A tryptophan in a loop was the most distinctive residue of this site on a bacterial amidohydrolase-related domain-containing protein. The surrounding surface mixed leucines and valines with charged side chains, and the binder was an antibody Fv.

Target sequence: MKEYPDLYCFAAYHPDDNDALAMARDLLDHPRVMGVKLQFLVQRFYPHDERLFPLYEMVMERGKRILFHVGNGPVGNRYVGIENFRKLLERHPDLPANVAHMGALEYGEFIGLLDHHPNIYFDTTWAFLPKLGLMFDQKAEVLEDHRDRIVYGSDFPNLIYPREEEIACLKGFDLSDDFYQKVFRDNGLQLLKK

Starting design: VH: EVQLVQSGAEVKKPGDSLKISCKGSGYNFLFFIIGWVRQKPGKGLEWMGIIYPFDSMARYSPSSLGQVSISVDKSISTAYLQWSSLKASDTAMYYCARVRSGPDKKSYSEYSDYWGQGTLVTVSS VL: QSVLTQPPSVSAAPGQKVTISCSGSNSNLADFDFSWYQQLPETAPKLLIYENDKRPSGIPDRFSGSKSGTSATLGITGLQTGDEADYYCGTEGTSEQPWVFGTGTKVTVL

Folding the sequences together gives this model.
Amino acid sequence: MKEYPDLYCFAAYHPDDNDALAMARDLLDHPRVMGVKLQFLVQRFYPHDERLFPLYEMVMERGKRILFHVGNGPVGNRYVGIENFRKLLERHPDLPANVAHMGALEYGEFIGLLDHHPNIYFDTTWAFLPKLGLMFDQKAEVLEDHRDRIVYGSDFPNLIYPREEEIACLKGFDLSDDFYQKVFRDNGLQLLKK
Amino acid sequence: EVQLVQSGAEVKKPGDSLKISCKGSGYNFLFFIIGWVRQKPGKGLEWMGIIYPFDSMARYSPSSLGQVSISVDKSISTAYLQWSSLKASDTAMYYCARVRSGPDKKSYSEYSDYWGQGTLVTVSS
Amino acid sequence: QSVLTQPPSVSAAPGQKVTISCSGSNSNLADFDFSWYQQLPETAPKLLIYENDKRPSGIPDRFSGSKSGTSATLGITGLQTGDEADYYCGTEGTSEQPWVFGTGTKVTVL
């Protein structure tokens, strides 16, 4: 079996499991676990629910991250969206956070968080596939200006769509070479250093 | 044109395993929550759980947790409800339903806009 | 667990009006929208009302819904023999339970 330097993961967290926090602690101590993944639409917890705060504090203490599926697109409910995420950030402004899908479909609101929250990154998954109706809707210069905090990602294994179309869409913005090097490689490597 | 087509009726014995299916068509299967609803003979409707096909995450009602498994096969737009060991008390009609979930500026709202035809499961010795 | 209580049955002659109540004691219900489902004999449920008072395409305006606090009401005017069915209210779930259905009401056309 060959070693792959990119074999890192986010562990699933199930707040209703009896030993959820203890299981998260064990997984977070693993050097190849980047953090935990939360999905509020199905789990039906607000991001700012105080029952999640021990998890957030544990993640922060270990220098790990949360992968937030917190956008309202293509499907939203009362537990997702920018207003709920802002309430979390009021309590934990430095929480190391990866926001999936560029924050679809509230792209401008989510990317504006980068001005005040130095530990937030976005991934590009699903947000550059026009056929799915989730296309990133801000100006190309917004991508360039925030190039240090965007990570290219395919939502493996959840995306059944050719990566060539996603990459072609991103390249169609005709941005700087520095943008593409950072987004496709360097930013991801930077996150792995911790 | 939206359809949810369920697998056929089943007659089983206690202790048997079973997997029933719900195939969605006429819409983007990945973008709608699918729920499973049980109706025991002569009784009302009872939620068992939901699944979001986009990321395959499931959530169970308290009475269903640990009793059944909910899953999807995205490649064929199909949701499943599965038992490892049936009981006589599992005799019921089982429906799948598509849950519409989306923003409303006043409040978000969820409701089941399309339903499968049902799968009758009979468990008897 | 939250319970949404409905009368077990209501009845009226053709052309008349019936109303079906749906009530729960949990104060959180004031924050949730109600939906209503019609289940004709030996068929799957069908969405009748969503977001308290809205009708899907194809549902006639003789079906109406309303909400007051933690309670909802379904109204059926111009009652027809084809309206003889079971009717269920429903609300959103919580973190402990995905969704809640009412106890159900059988409508009989005399």

All structures and binding outcomes were computed from models of the complex, and none was measured. Numbering ran sequentially along each chain. Binder residues are labelled VH or VL, and unlabelled residues belong to the target.

At the start, CDR-H1 and CDR-H2 met the tryptophan, Trp126, along with Leu41, Val42 and Pro74. CDR-H3 followed the target loop from Gly76 to Arg78, while VL faced Arg78, Phe45 and Arg51.

## Variant 1: VH 52 and 55

VH Tyr52Arg with VH Asp55Ala, both in CDR-H2, greatly reduced predicted binding. The tyrosine had rested against Leu41, Val42 and Val75, and the aspartate had hydrogen-bonded to Gln39. No reliable model of the new complex emerged. A charged arginine plausibly suited that hydrophobic patch poorly, although the two replacements could not be separated.

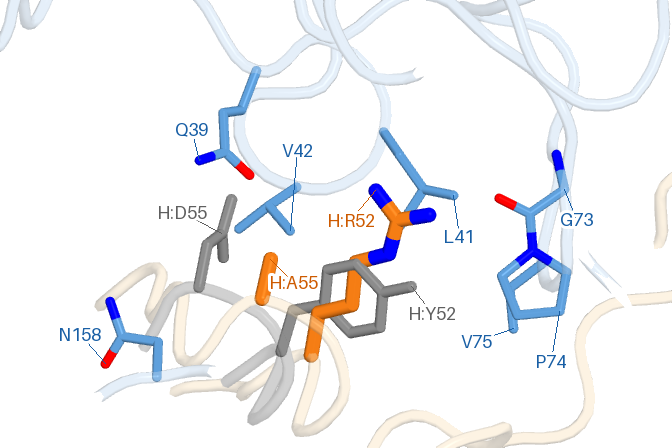
VH Tyr52Arg and VH Asp55Ala near Gln39, Leu41, Val42 and Val75, with old side chains gray, new ones orange and target residues blue. The close-ups each come from a single predicted structure, whose polar contacts are dashed; the description keeps to bonds found in a majority of the models.

## Variant 2: VH 101

Predicted affinity was lower with VH Ser101Lys in CDR-H3. The serine had hydrogen-bonded to the backbone of Gly76, and the lysine variant could not be placed with confidence. A long, charged side chain may have been hard to accommodate so close to the target's main chain.

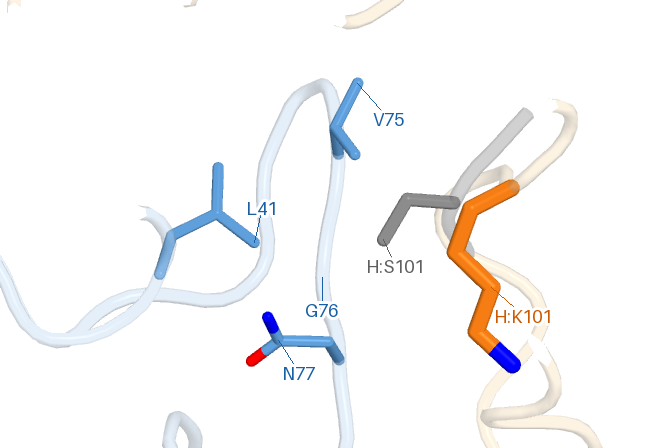
VH Ser101Lys beside Val75, Gly76 and Asn77.

## Variant 3: VH 102

One residue along, VH Gly102Lys left predicted binding essentially unchanged. The glycine's backbone hydrogen bond with Gly76 gave way to a glancing contact, and VH Tyr108 also lost touch with Gly76. Neither interaction appeared essential.

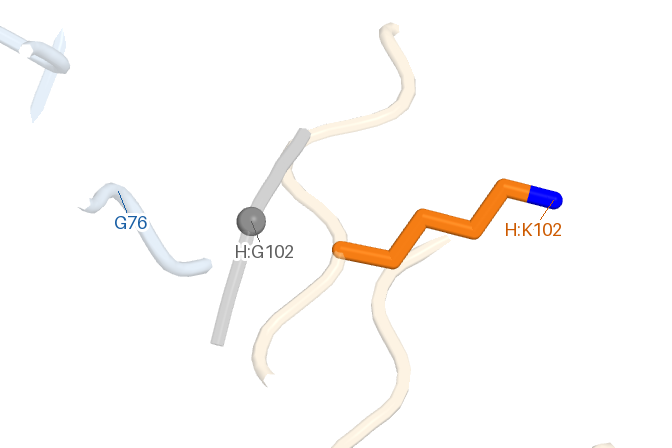
VH Gly102Lys next to Gly76.

## Variant 4: VL 94 and 95

The CDR-L3 pair VL Thr94Phe and VL Ser95Tyr made little difference to predicted affinity. VL 94 only grazed Arg44 and Tyr79 in either form. The new tyrosine kept the serine's contact with Phe45, reached Pro15, Asp16 and Arg51, and hydrogen-bonded to the Asp16 backbone. Elsewhere, VH Phe31 gained Leu134 while VH Ile33 lost Leu41. A wider footprint did not in itself make a better design.

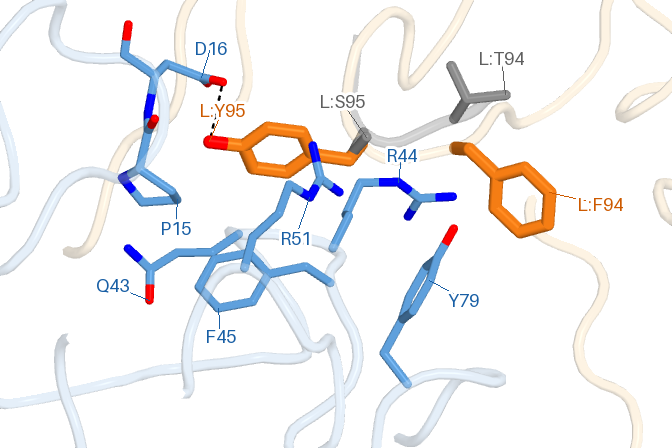
VL Thr94Phe and VL Ser95Tyr among Pro15, Asp16, Arg44, Phe45, Arg51 and Tyr79.

## Variant 5: VH 33 and 110

Combining VH Ile33Tyr in CDR-H1 with VH Glu110Gln in CDR-H3 gave a much lower predicted affinity. The isoleucine had touched Leu41, and the glutamate had formed a salt bridge with Arg44 and a hydrogen bond to Asn77. The variant's binding mode was unresolved. Crowding by the larger ring, loss of the negative charge, or both could have been responsible.

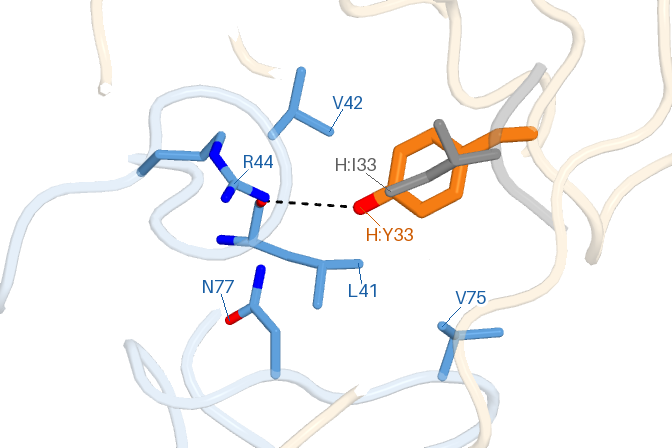
VH Ile33Tyr near Leu41, Val42, Arg44 and Val75.

## Variant 6: VH 30 and 102

Predicted binding stayed about level with VH Leu30Trp in CDR-H1 and VH Gly102Thr in CDR-H3. The new tryptophan kept the leucine's contact with Trp126 and extended to Ile160. Threonine, like lysine earlier, gave up the backbone hydrogen bond to Gly76, and VH Tyr108 again slipped off that residue.

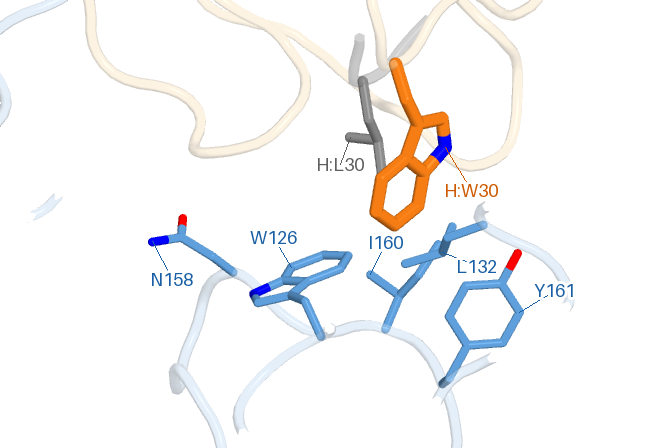
VH Leu30Trp with Trp126, Leu132 and Ile160.

## Variant 7: VL 31 and 92

With VL Asp31Gln in CDR-L1 and VL Glu92Tyr in CDR-L3, predicted binding was sharply reduced. Both original residues had engaged Arg78, the aspartate through its backbone and the glutamate through a salt bridge. No trustworthy arrangement was found for the variant. Removing negative charge around the arginine was a likely cause, and the tyrosine's bulk may have contributed.

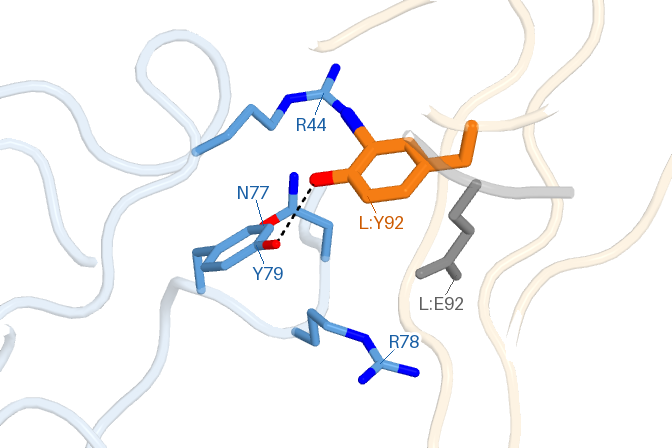
VL Glu92Tyr near Arg44, Asn77, Arg78 and Tyr79.

## Variant 8: VH 55 and 108

VH Asp55Tyr in CDR-H2 together with VH Tyr108Trp in CDR-H3 improved predicted binding. VH 55 traded its hydrogen bond with Gln39 for contact with Leu41 and Trp126, whose nonpolar surfaces suit an aromatic ring. The tryptophan at VH 108 laid a broader ring along the same Gly76, Asn77 and Arg78. Either replacement could have supplied the gain.

The interface also shifted. VH Tyr52 gained a hydrogen bond to the Leu41 backbone and VL Ser95 reached Arg44, while VH Ile33 left Leu41, VH Phe54 left His101 and VH Arg59 lost its salt bridge with Asp16. Both replacements were carried forward, and this design succeeded the start as the running best.

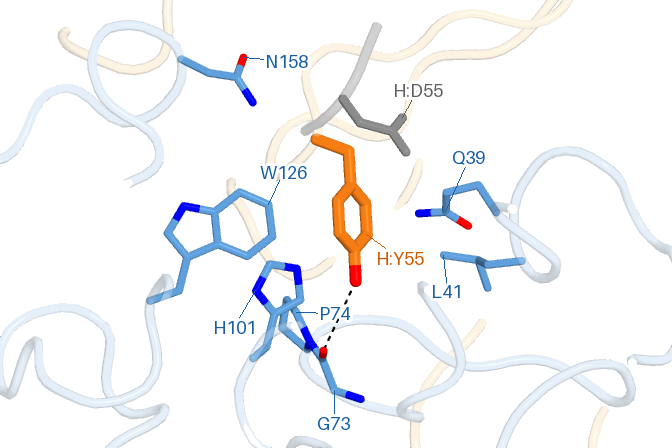
VH Asp55Tyr among Gln39, Leu41, His101 and Trp126.

## Variant 9: VH 54 and VL 96

Against the new running best, VH Phe54Leu in CDR-H2 with VL Glu96Gln in CDR-L3 left predicted affinity much the same. Leucine retained Pro74 and Trp126 but lost Leu132, which VH Phe31 picked up. Glutamine gave up a salt bridge with Arg51 but also removed a negative charge close to Asp16, so those effects may have cancelled. VL Pro98 newly touched Arg44.

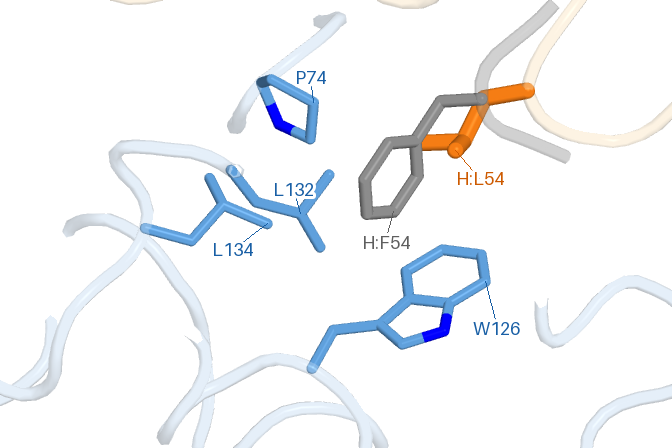
VH Phe54Leu facing Pro74, Trp126, Leu132 and Leu134.

## Variant 10: VL 31

VL Asp31Glu in CDR-L1 had no clear effect on predicted binding. In the running best the aspartate only brushed Arg78, and the longer glutamate did the same while preserving the charge. VH Tyr55 lost contact with Trp126 at no evident cost.

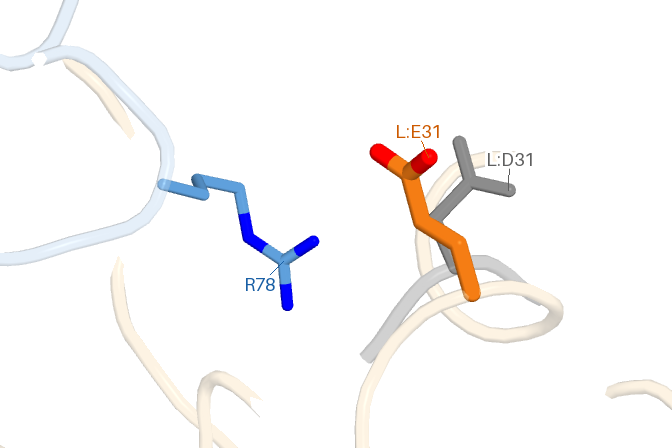
VL Asp31Glu beside Arg78.

## Variant 11: VH 54 and VL 95

Predicted affinity was lower when VH Phe54Tyr in CDR-H2 was paired with VL Ser95Leu in CDR-L3. The tyrosine kept Pro74 and Trp126 but lost Leu132, and VH Tyr55 parted from Trp126. Similar losses had been tolerated in variants 9 and 10. Other possible causes were the added hydroxyl in a hydrophobic patch and the shift of VL 95 from Arg44 and Phe45 to Tyr79, but neither was tested alone.

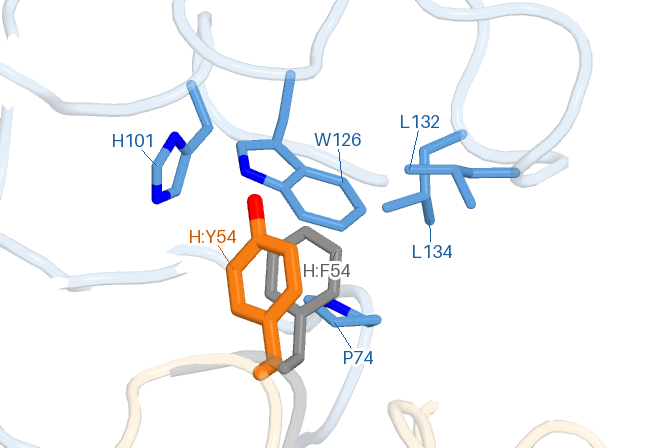
VH Phe54Tyr near Pro74, His101, Trp126 and Leu132.

## Variant 12: VH 105

Making VH Lys105Tyr in CDR-H3 left predicted binding effectively unchanged. The lysine had only skimmed Asn72, and the tyrosine found no consistent partner, as might be expected at the margin of an interface.

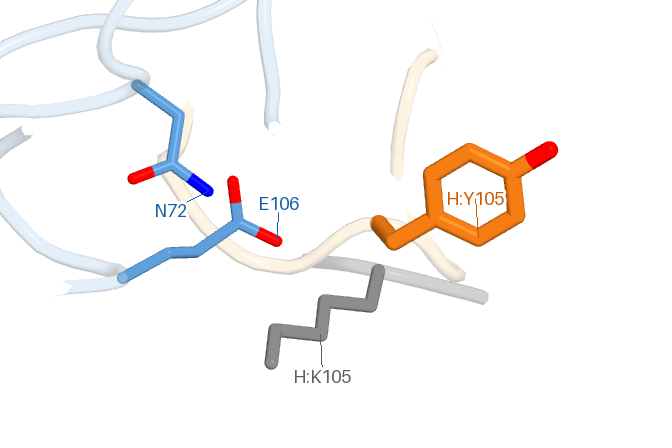
VH Lys105Tyr near the target's Asn72 and Glu106.

## Variant 13: VH 31 and 103

VH Phe31Tyr in CDR-H1 with VH Pro103Ala in CDR-H3 gave a predicted affinity similar to that of the running best. The tyrosine stayed against Pro74 and added a hydrogen bond to the Leu132 backbone, while alanine lost the proline's faint contact with Pro74. A new hydrogen bond can be worth little when it merely replaces one made with water.

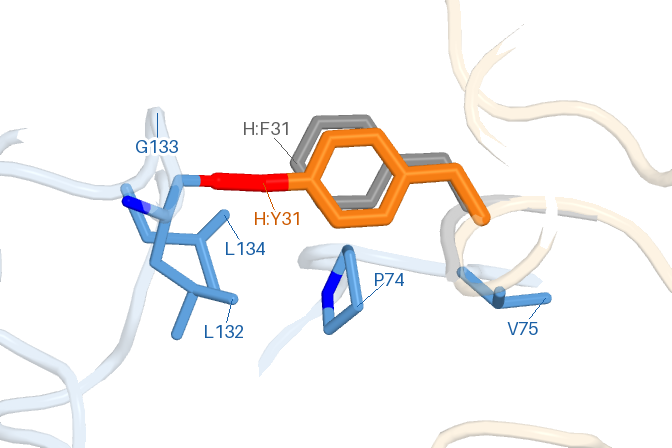
VH Phe31Tyr with Pro74, Leu132 and Leu134.

## Variant 14: VH 32 and 102

Predicted binding held steady with VH Phe32Met in CDR-H1 and VH Gly102Asp in CDR-H3. In the running best, the phenylalanine made only marginal contact with Val75, as did the glycine with Gly76. Neither new residue engaged the target consistently, but there had been little to lose.

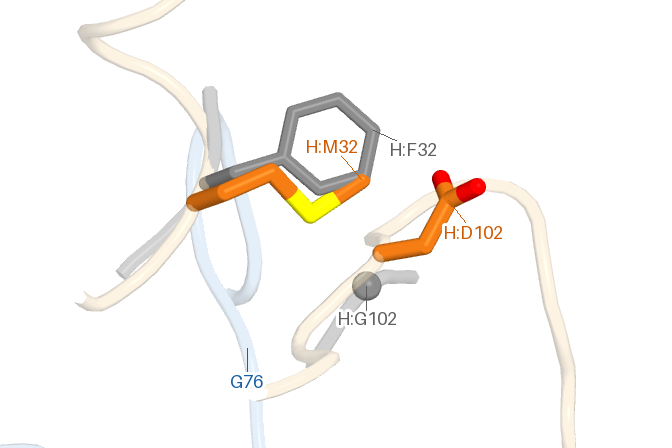
VH Phe32Met and VH Gly102Asp, drawn with Gly76.

## Variant 15: VH 102

VH Gly102Gln on its own left predicted affinity about where it was. A light touch on Gly76 became a light touch on Pro74. This CDR-H3 position had now accepted positive, negative and neutral polar side chains without clear benefit or harm.

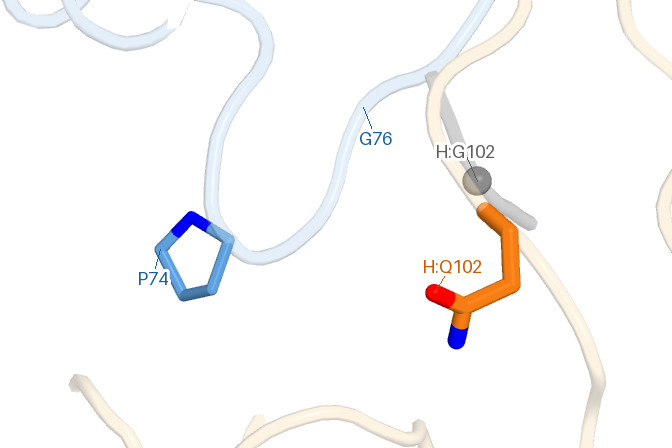
VH Gly102Gln near Pro74 and Gly76.

## Variant 16: VH 54 and 101

Pairing VH Phe54Leu in CDR-H2 with VH Ser101Ala in CDR-H3 produced no real change in predicted binding. Leucine again held Pro74 and Trp126 without Leu132, and alanine could not keep the serine's hydrogen bond to Gly76. The earlier penalty for lysine at VH 101 therefore probably reflected size or charge more than the missing bond.

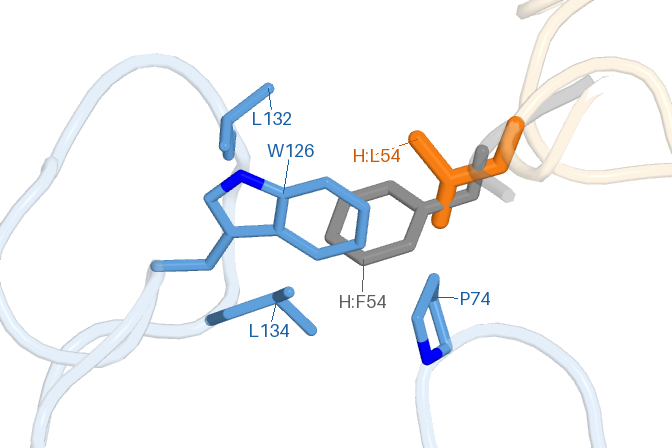
VH Phe54Leu against Pro74 and Trp126, with Leu132 and Leu134 nearby.

## Variant 17: VH 103

VH Pro103Lys in CDR-H3 raised predicted affinity. The proline had scarcely reached Pro74 and the lysine made no persistent contact with the target, so direct contacts did not explain the gain. Added loop flexibility alone seemed insufficient, since alanine here had brought no gain in variant 13, albeit alongside another replacement. The lysine was kept.

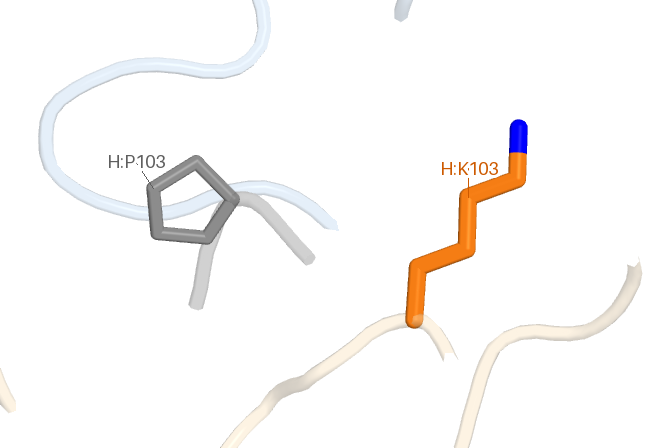
VH Pro103Lys, with the old binder laid onto the new pose and no target residue close enough to draw.

## What the target wanted

Variant 17 was the best design overall, carrying VH Asp55Tyr, VH Pro103Lys and VH Tyr108Trp. Its predicted binding was greatly improved over the start, although the modelled interface was only moderately confident.

Final design: VH: EVQLVQSGAEVKKPGDSLKISCKGSGYNFLFFIIGWVRQKPGKGLEWMGIIYPFYSMARYSPSSLGQVSISVDKSISTAYLQWSSLKASDTAMYYCARVRSGKDKKSWSEYSDYWGQGTLVTVSS VL: QSVLTQPPSVSAAPGQKVTISCSGSNSNLADFDFSWYQQLPETAPKLLIYENDKRPSGIPDRFSGSKSGTSATLGITGLQTGDEADYYCGTEGTSEQPWVFGTGTKVTVL

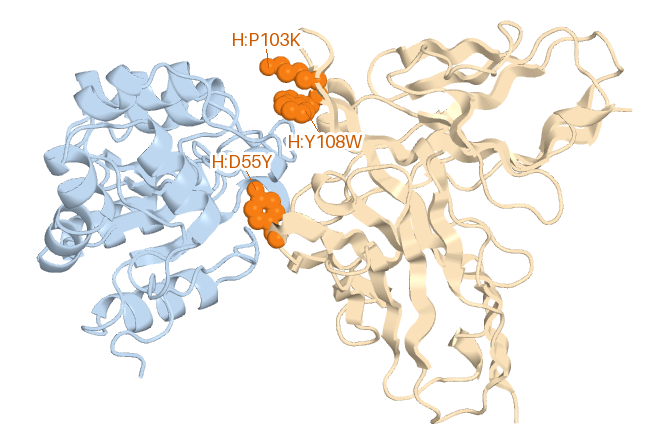
The whole final complex, with the target pale blue, the binder pale orange and side chains that differ from the start as orange spheres.

The predictions favored aromatic and hydrophobic side chains over the target's nonpolar patches. VH Tyr52 covered Leu41 and Val42, supported by VH Tyr55 on Leu41, VH Met57 on Val42 and VH Ile33 on Val75. VH Phe54 met Pro74, Trp126, Leu132 and Leu134, with VH Phe31 sharing part of that surface, and leucine was tolerated at VH 54.

Along the loop from Gly76 to Arg78, the favored design had a small residue at VH 101 and a large ring at VH 108, where tryptophan also hydrogen-bonded to Asn77 and Arg78. It kept acidic partners for the arginines, VH Glu110 for Arg44 and VL Glu92 for Arg78. Lysine was preferred at VH 103 for unclear reasons, while variation at VH 102 and VH 105 offered little.

The predictions argued against lysine at VH 101. On the evidence of paired replacements only, they also discouraged a charge at VH 52, a bulky ring at VH 33, tyrosine at VH 54 with leucine at VL 95, and removal of the acidic side chains facing Arg44 and Arg78.